Student: The target is CTN_0877, a putative regulatory protein from Thermotoga neapolitana. Its sequence, possibly a single domain, is: MYGLINIGFGNVIAGDRVIAIVNPESSPLKRMKDEAKIEGKLIDATYGRKTRSIIITDSNHIILSAIQPETIAQRFMENFYEIEKTLREGKK

The starting binder is a nanobody: QLQLVESGGGLVQAGGSMRLSCAASRNVAGMWLGWHRQAPGKQRELVAKILRMVTLSADSVKGRFTISRDNTKNTVYLQMNSLKVEDTAVYYCAAIDPEEREMYWGQGTQVTVSS

Computed backbone of the complex, before any changes:
Amino acid sequence: MYGLINIGFGNVIAGDRVIAIVNPESSPLKRMKDEAKIEGKLIDATYGRKTRSIIITDSNHIILSAIQPETIAQRFMENFYEIEKTLREGKK
Amino acid sequence: QLQLVESGGGLVQAGGSMRLSCAASRNVAGMWLGWHRQAPGKQRELVAKILRMVTLSADSVKGRFTISRDNTKNTVYLQMNSLKVEDTAVYYCAAIDPEEREMYWGQGTQVTVSS
């Protein structure tokens, strides 16, 4: 089960809506960001800092964060750590 | 019931590249997938994992190994670049079904990196 993910500056997002967490340096991702802005689906959570991550949701919202992609990915994966640990050590 | 079958292992020279595949016997789109490895005399360790399109890799392989998946083929991949002798191990595919709370392992494929 997914939880909330801290994406910086006191902002949290619903982990169960996250599809991908990507680096903003790709040309196709820049176009995706521009299209989201036009459609009113761009959420800027950088507080004016450099965008380090683009978070893509299942509703096609694009969320910008100043936190590095690996850090957000780790936070996303933490919600599953207890289930994984139980199954790895489990009595099945 | 889920079967996982790894392929693509073998002998490779240090500095080389190799791609491992793991074919699943049924749909794995909602599952957590990963690669683990076990070198002789060592415990099995996580190499990389993928949930949806979000990935994480172990520090020892970061920047050299990439996990990916193709849900239309029910297959998970491990692209291994810049291979080192210390990457020599049996590589295991793993899947976790969070709804059934089940974990599945493949039989493993040997990767041997020679200098």

Where is the site?

Tutor: It spans the target's N-terminal M1 and Y2, a stretch from D16 into the strand I19 to I21, and a helical face from E70 to R88. Numbering is sequential along each chain, with no antibody scheme. All the structures and binding effects here come from computation rather than measurement.

Student: How does binding shift, if at all, with the binder mutant L51Y/L56Y/R101K?

Tutor: Predicted binding shifts far downward from the start, our baseline. In CDR2, L51 rests against target Y2, F76 and F80, and L56 against A73, Q74 and M77, while R101 in CDR3 grazes I83 and L87. The mutant has no reliable bound arrangement. Tyrosines may crowd the helix, but no single substitution can be blamed.

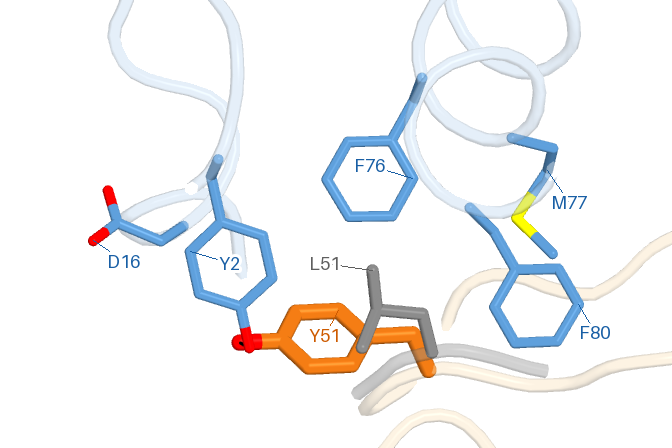
L51Y near target Y2, F76, M77 and F80, with the old side chain gray, the new one orange and target residues blue. Here and below, any dashes link polar atoms that lie close in one sampled model; a bond that most other predictions lack is treated as absent in the text.

Student: Which direction does binding move with R52Y?

Tutor: Steeply downward, in the prediction. R52 in CDR2 lies against target Y2 and I19 and hydrogen-bonds to the backbone of D16 and V18. With tyrosine, no convincing complex emerges. A rigid, neutral ring probably cannot reach those backbone oxygens as a flexible, positive side chain does.

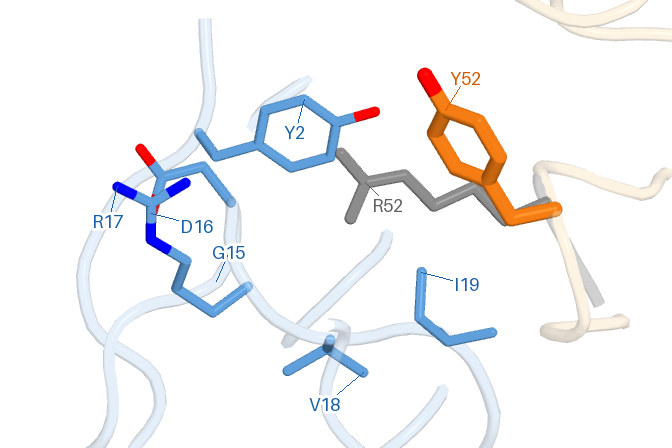
R52Y, overlaid on the baseline pose, near target Y2, D16, V18 and I19.

Student: For R52L/I96V/R101Y, what is the direction of any change?

Tutor: Downward: modelled binding deteriorates greatly. Leucine cannot make R52's side-chain hydrogen bonds, valine shortens the CDR3 residue touching target E84, and tyrosine removes R101's charge. The mutant's placement is uncertain, and these effects cannot be separated.

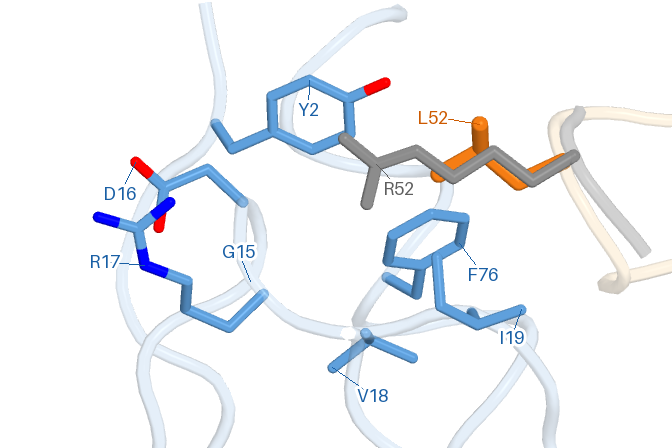
R52L, overlaid on the baseline pose, near target Y2, D16, V18, I19 and F76.

Student: Suppose I claim M103Q binds better than the baseline. Agree or disagree?

Tutor: Disagree; it is predicted to bind far worse. M103 in CDR3 leans on target L87 and R88. Glutamine is similar in length but polar, so it may suit that leucine and the arginine's hydrocarbon stem poorly, though there is no dependable pose to check.

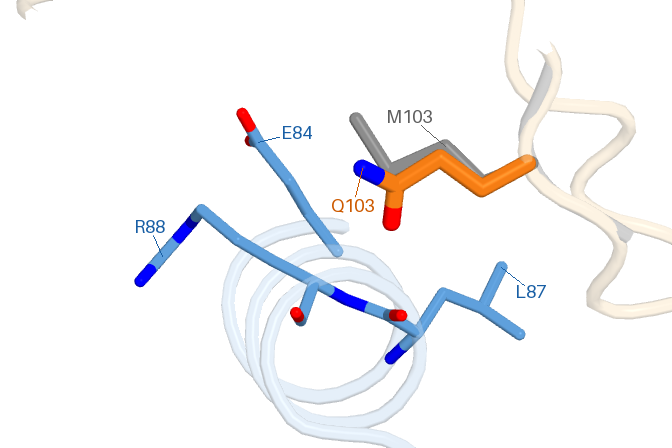
M103Q, overlaid on the baseline pose, near target E84, L87 and R88.

Student: How does R101A alter recognition of the target?

Tutor: Predicted recognition worsens sharply, leaving no well-defined complex. Binder R101 only brushes target I83 and L87, so its contacts don't explain so large a loss.

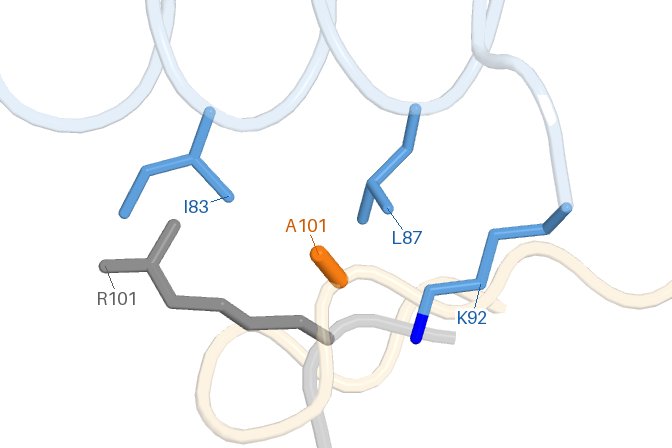
R101A, overlaid on the baseline pose, near target I83, L87 and K92.

Student: Quick check on L56W: gain, loss, or wash?

Tutor: A large predicted loss. Binder L56 fits against A73, Q74 and M77 on the target helix. The mutant cannot be placed reliably, perhaps because tryptophan's double ring needs more room than that surface offers.

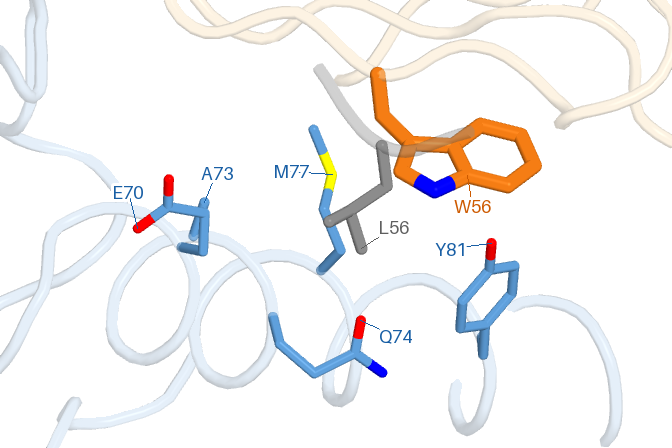
L56W near target E70, A73, Q74, M77 and Y81.

Student: Can you tell me how binding shifts with L51F?

Tutor: It is expected to shift far downward. Binder L51 sits among the target's aromatic Y2, F76 and F80. Another ring might seem a natural partner, yet no trustworthy pose results. Shape probably matters here as well as hydrophobicity.

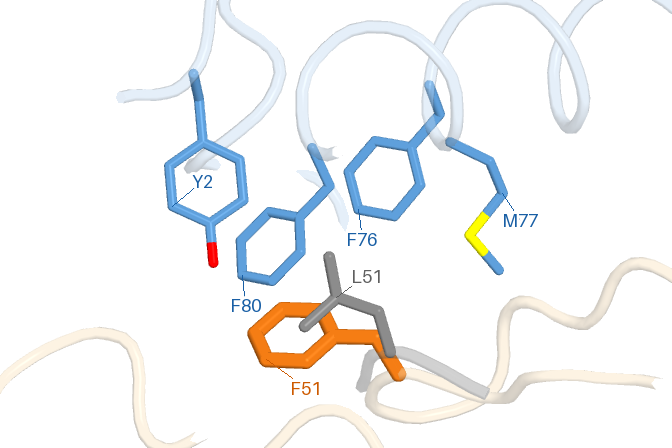
L51F near target Y2, F76, M77 and F80.

Student: Which way does binding move with W32R?

Tutor: Far downward, as modelled. W32 in CDR1 covers target F80 and I83. Arginine would bring a charge to that greasy patch, which may be why the mutant finds no settled position.

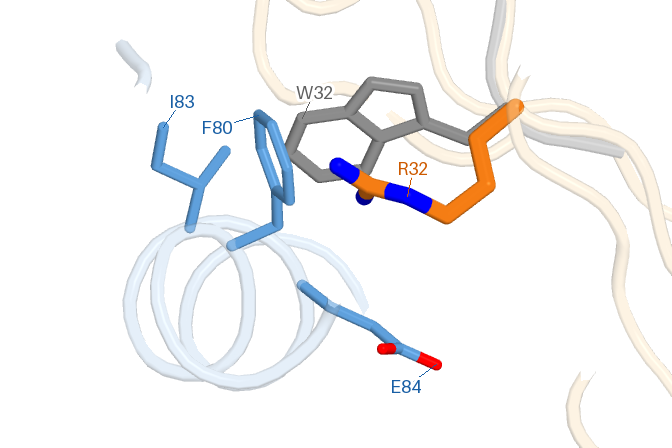
W32R, overlaid on the baseline pose, near target F80, I83 and E84.

Student: For W32L/R52K/E102W, give me the direction of any change.

Tutor: Upward: predicted binding improves, and this becomes the baseline. L32 touches target M77 and F80, where tryptophan touched F80 and I83. K52 keeps the hydrogen bonds to the D16 and V18 backbone and lies against F76 instead of Y2 and I19. In CDR3, W102 rests on target L87, which glutamate only skimmed.

Elsewhere, binder L56, I96 and P98 gain target E70, I83 and F80 respectively, while M103 loses R88. Lysine seems to preserve arginine's hydrogen-bonding role, but the credit belongs to the set.

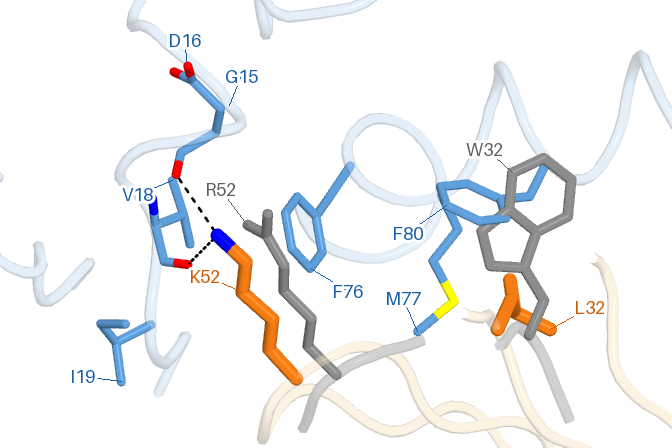
R52K and W32L near target D16, V18, I19, F76, M77 and F80.

Student: Claim: T55W/L56N/P98N binds better than this baseline. Agree or disagree?

Tutor: Disagree; computed binding is far worse. In CDR2, T55 hardly reaches target A73 and M77, while L56 lies along E70, A73, Q74 and M77. P98 in CDR3 meets target F80. The mutant gives no credible complex. Added bulk at 55 or polar amides at the two packing positions could each be responsible.

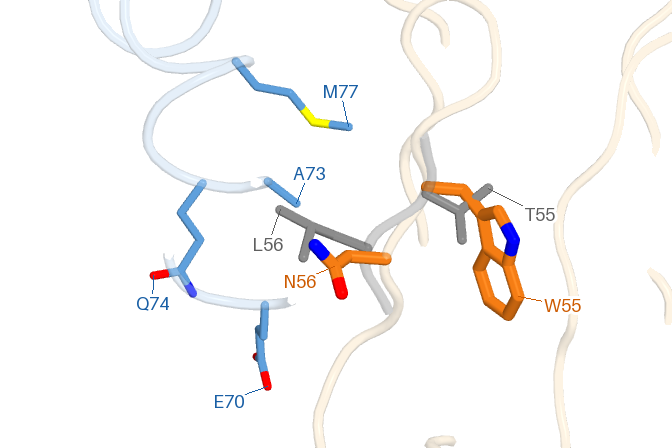
L56N and T55W, overlaid on the baseline pose, near target E70, A73, Q74 and M77.

Student: How does W102E alter recognition?

Tutor: Predicted recognition improves, so the baseline is now the start plus W32L/R52K. Binder W102 lies on target L87, whereas the restored glutamate scarcely meets it, so the contacts don't explain the gain. It does show that the earlier improvement needs no tryptophan here, although W32L and R52K remain unseparated.

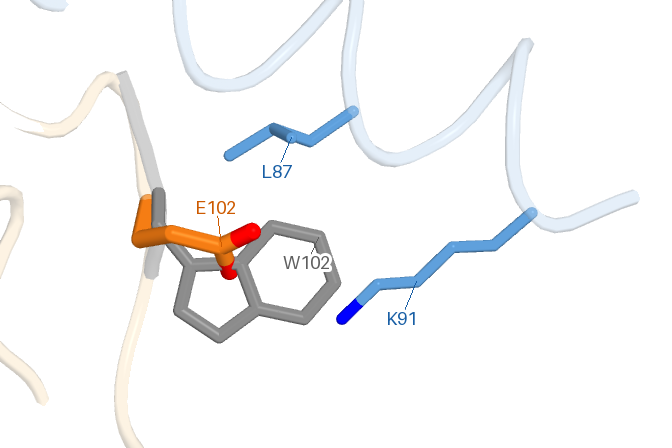
W102E near target L87 and K91.

Student: And V28I/L51V/M103E: gain, loss, or wash?

Tutor: A wash in the prediction, so the baseline stays. Position 28 in CDR1 makes no lasting contact either way. V51 keeps target F76, M77 and F80 but loses Y2. M103, which touches target E84 in this baseline, becomes a glutamate that lies against L87 and R88, forms a salt bridge with R88 and makes a backbone hydrogen bond to K91.

Among other shifts, binder K49 gains a salt bridge with target E84, while L32 and V54 lose M77. Gains and losses may cancel.

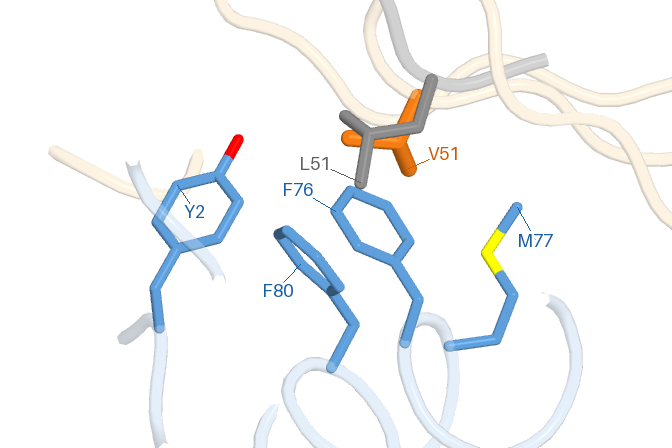
L51V near target Y2, F76, M77 and F80.

Student: How does binding shift, if at all, with M53W?

Tutor: Far downward, by prediction. M53 in CDR2 touches target I19 and pairs with it through a backbone-to-backbone hydrogen bond. Tryptophan has the same backbone, but its bulk may keep the loop off the strand. The mutant's pose is too uncertain to confirm that.

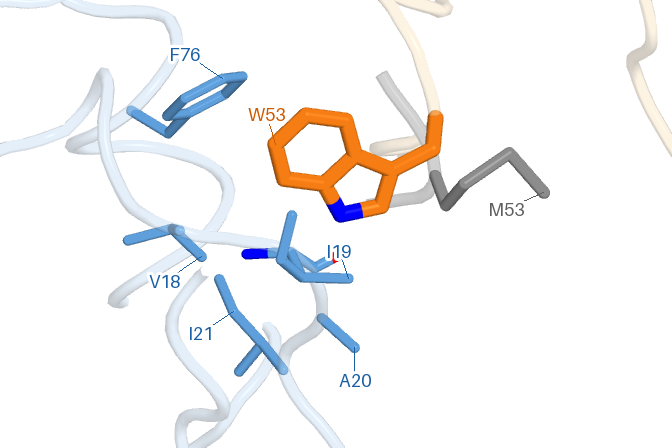
M53W near target V18, I19, A20, I21 and F76.

Student: Which direction does binding move with L51F on the current baseline?

Tutor: Steeply downward again, as computed. This time there is a pose to inspect: F51 keeps target Y2, F76 and F80 but lacks leucine's contact with M77. The same result in both backgrounds suggests that the ring fits this pocket poorly.

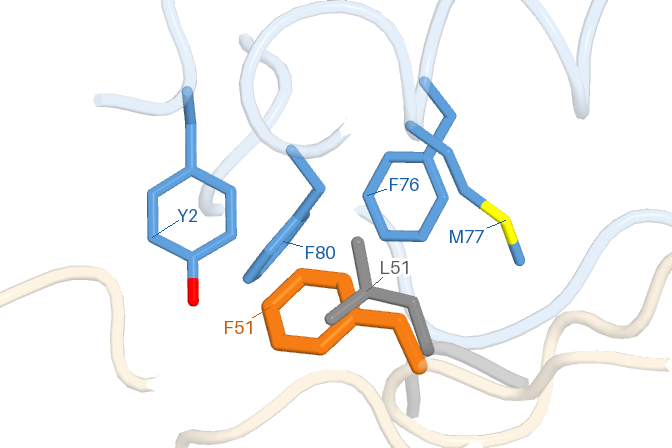
L51F beside target Y2, F76, M77 and F80.

Student: For K49W, what is the direction of any change?

Tutor: Downward: predicted binding deteriorates. Lysine and tryptophan at this CDR2 position both touch target M77, so the contacts alone don't explain it. Losing the positive charge may matter, since K49 pairs with target E84 in some other designs.

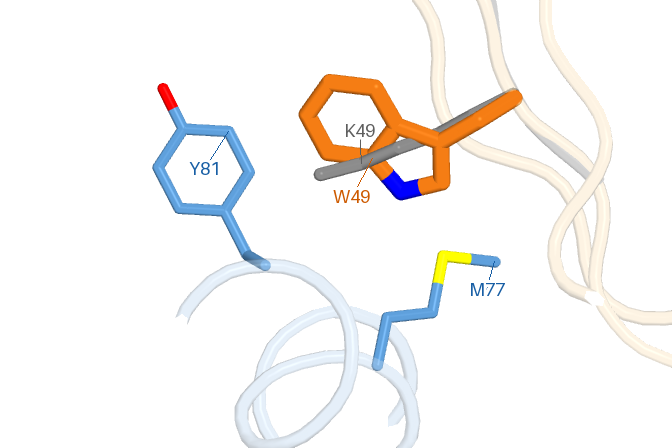
K49W near target M77 and Y81.

Student: Claim: E99V/E102F/M103L binds better than the baseline. Agree or disagree?

Tutor: Disagree; it is expected to bind worse. All lie in CDR3. V99 reaches target M1, where glutamate had no steady partner, and F102 remains at the fringe of L87. L103 only grazes E84 and L87, whereas methionine sat against E84. Looser packing or the lost negative charges might outweigh the new contact.

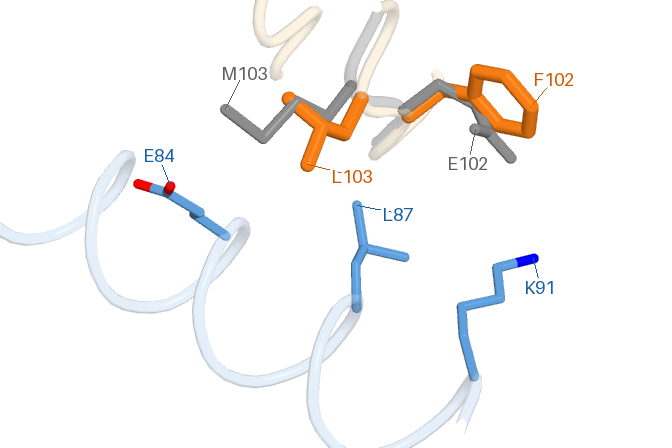
M103L and E102F near target E84, L87 and K91.

Student: How does P98L alter recognition?

Tutor: Modelled recognition improves, and P98L joins the baseline. Binder P98 touches target M1 and F80; leucine keeps both and adds I83, plausibly covering this hydrophobic patch more fully. Binder L32 and K49 also gain contact with target E84, K49 through a salt bridge, while L32 and V54 release M77 and K52 releases F76.

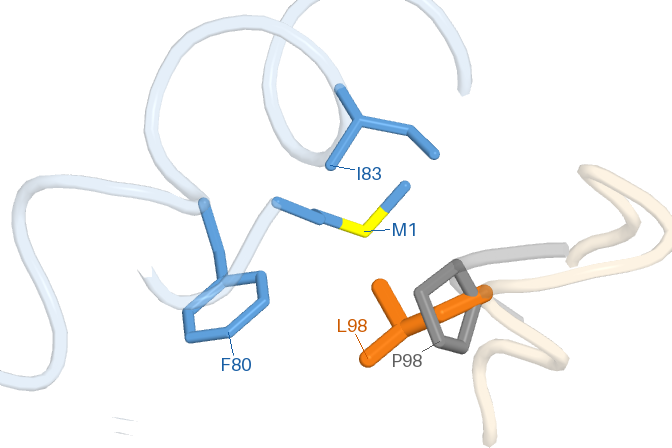
P98L near target M1, F80 and I83.

Student: Quick check on L98D: gain, loss, or wash?

Tutor: A large predicted loss, so leucine stays. Aspartate still touches target M1 and F80, and even hydrogen-bonds to M1's backbone, but it loses I83. The neighbouring shifts also reverse, breaking binder K49's salt bridge with target E84. The new hydrogen bond probably cannot repay the cost of putting a charge against nonpolar side chains.

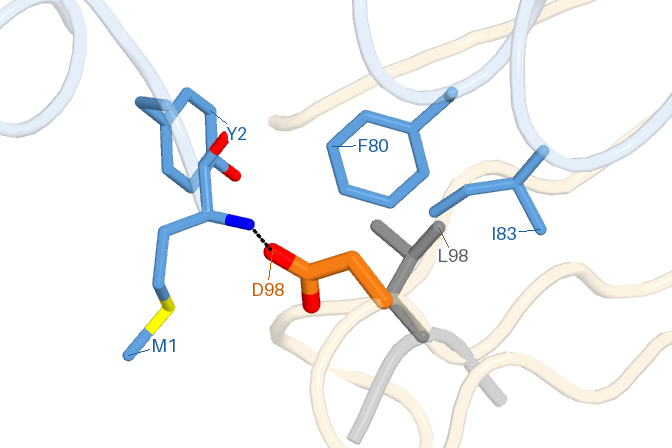
L98D near target M1, Y2, F80 and I83.

Student: Which design ranks best overall?

Tutor: W32L/R52K/P98L, which has a confidently modelled interface and is predicted to bind far better than the start. Its sequence is: QLQLVESGGGLVQAGGSMRLSCAASRNVAGMLLGWHRQAPGKQRELVAKILKMVTLSADSVKGRFTISRDNTKNTVYLQMNSLKVEDTAVYYCAAIDLEEREMYWGQGTQVTVSS

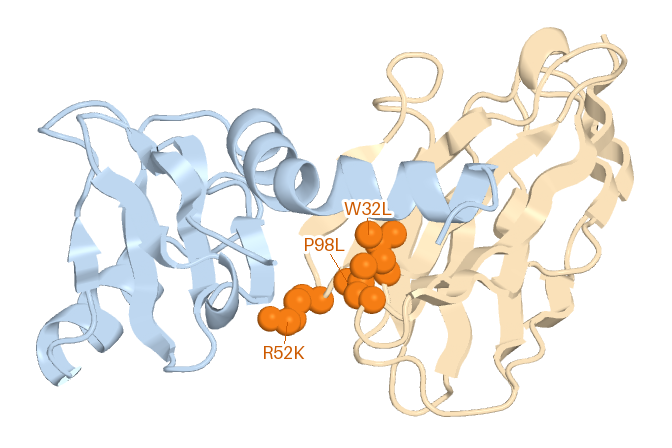
The final complex, with the target pale blue, the binder pale orange and the W32L/R52K/P98L side chains as orange spheres.

Student: So what does this target want from a binder?

Tutor: The predictions favor a CDR2 that bridges the target's strand and helix. On the strand side, that means a flexible, positive hydrogen-bond donor at binder position 52, facing the backbone around target V18, and methionine at 53, with its backbone paired to I19. On the helix side, it means modest aliphatic residues: binder L51 among target Y2, F76, M77 and F80, V54 between strand and helix, and L56 over A73, Q74 and M77.

They also favor leucine at 32, seen only alongside K52, and leucine at 98 over target M1, F80 and I83. Binder K49 and framework K62 complement target E84 and E70. R101 and E102 are worth keeping despite their sparse contacts, as is M103 beside target L87 and R88, although glutamate at 103 and valine at 51 are tolerated in one combination.

They disfavor aromatic rings at binder positions 49, 51, 52, 53 and 56, arginine at 32, aspartate at 98 and glutamine at 103. Although the site is rich in aromatics, it appears to prefer well-fitted aliphatic side chains, with charges placed where they have partners.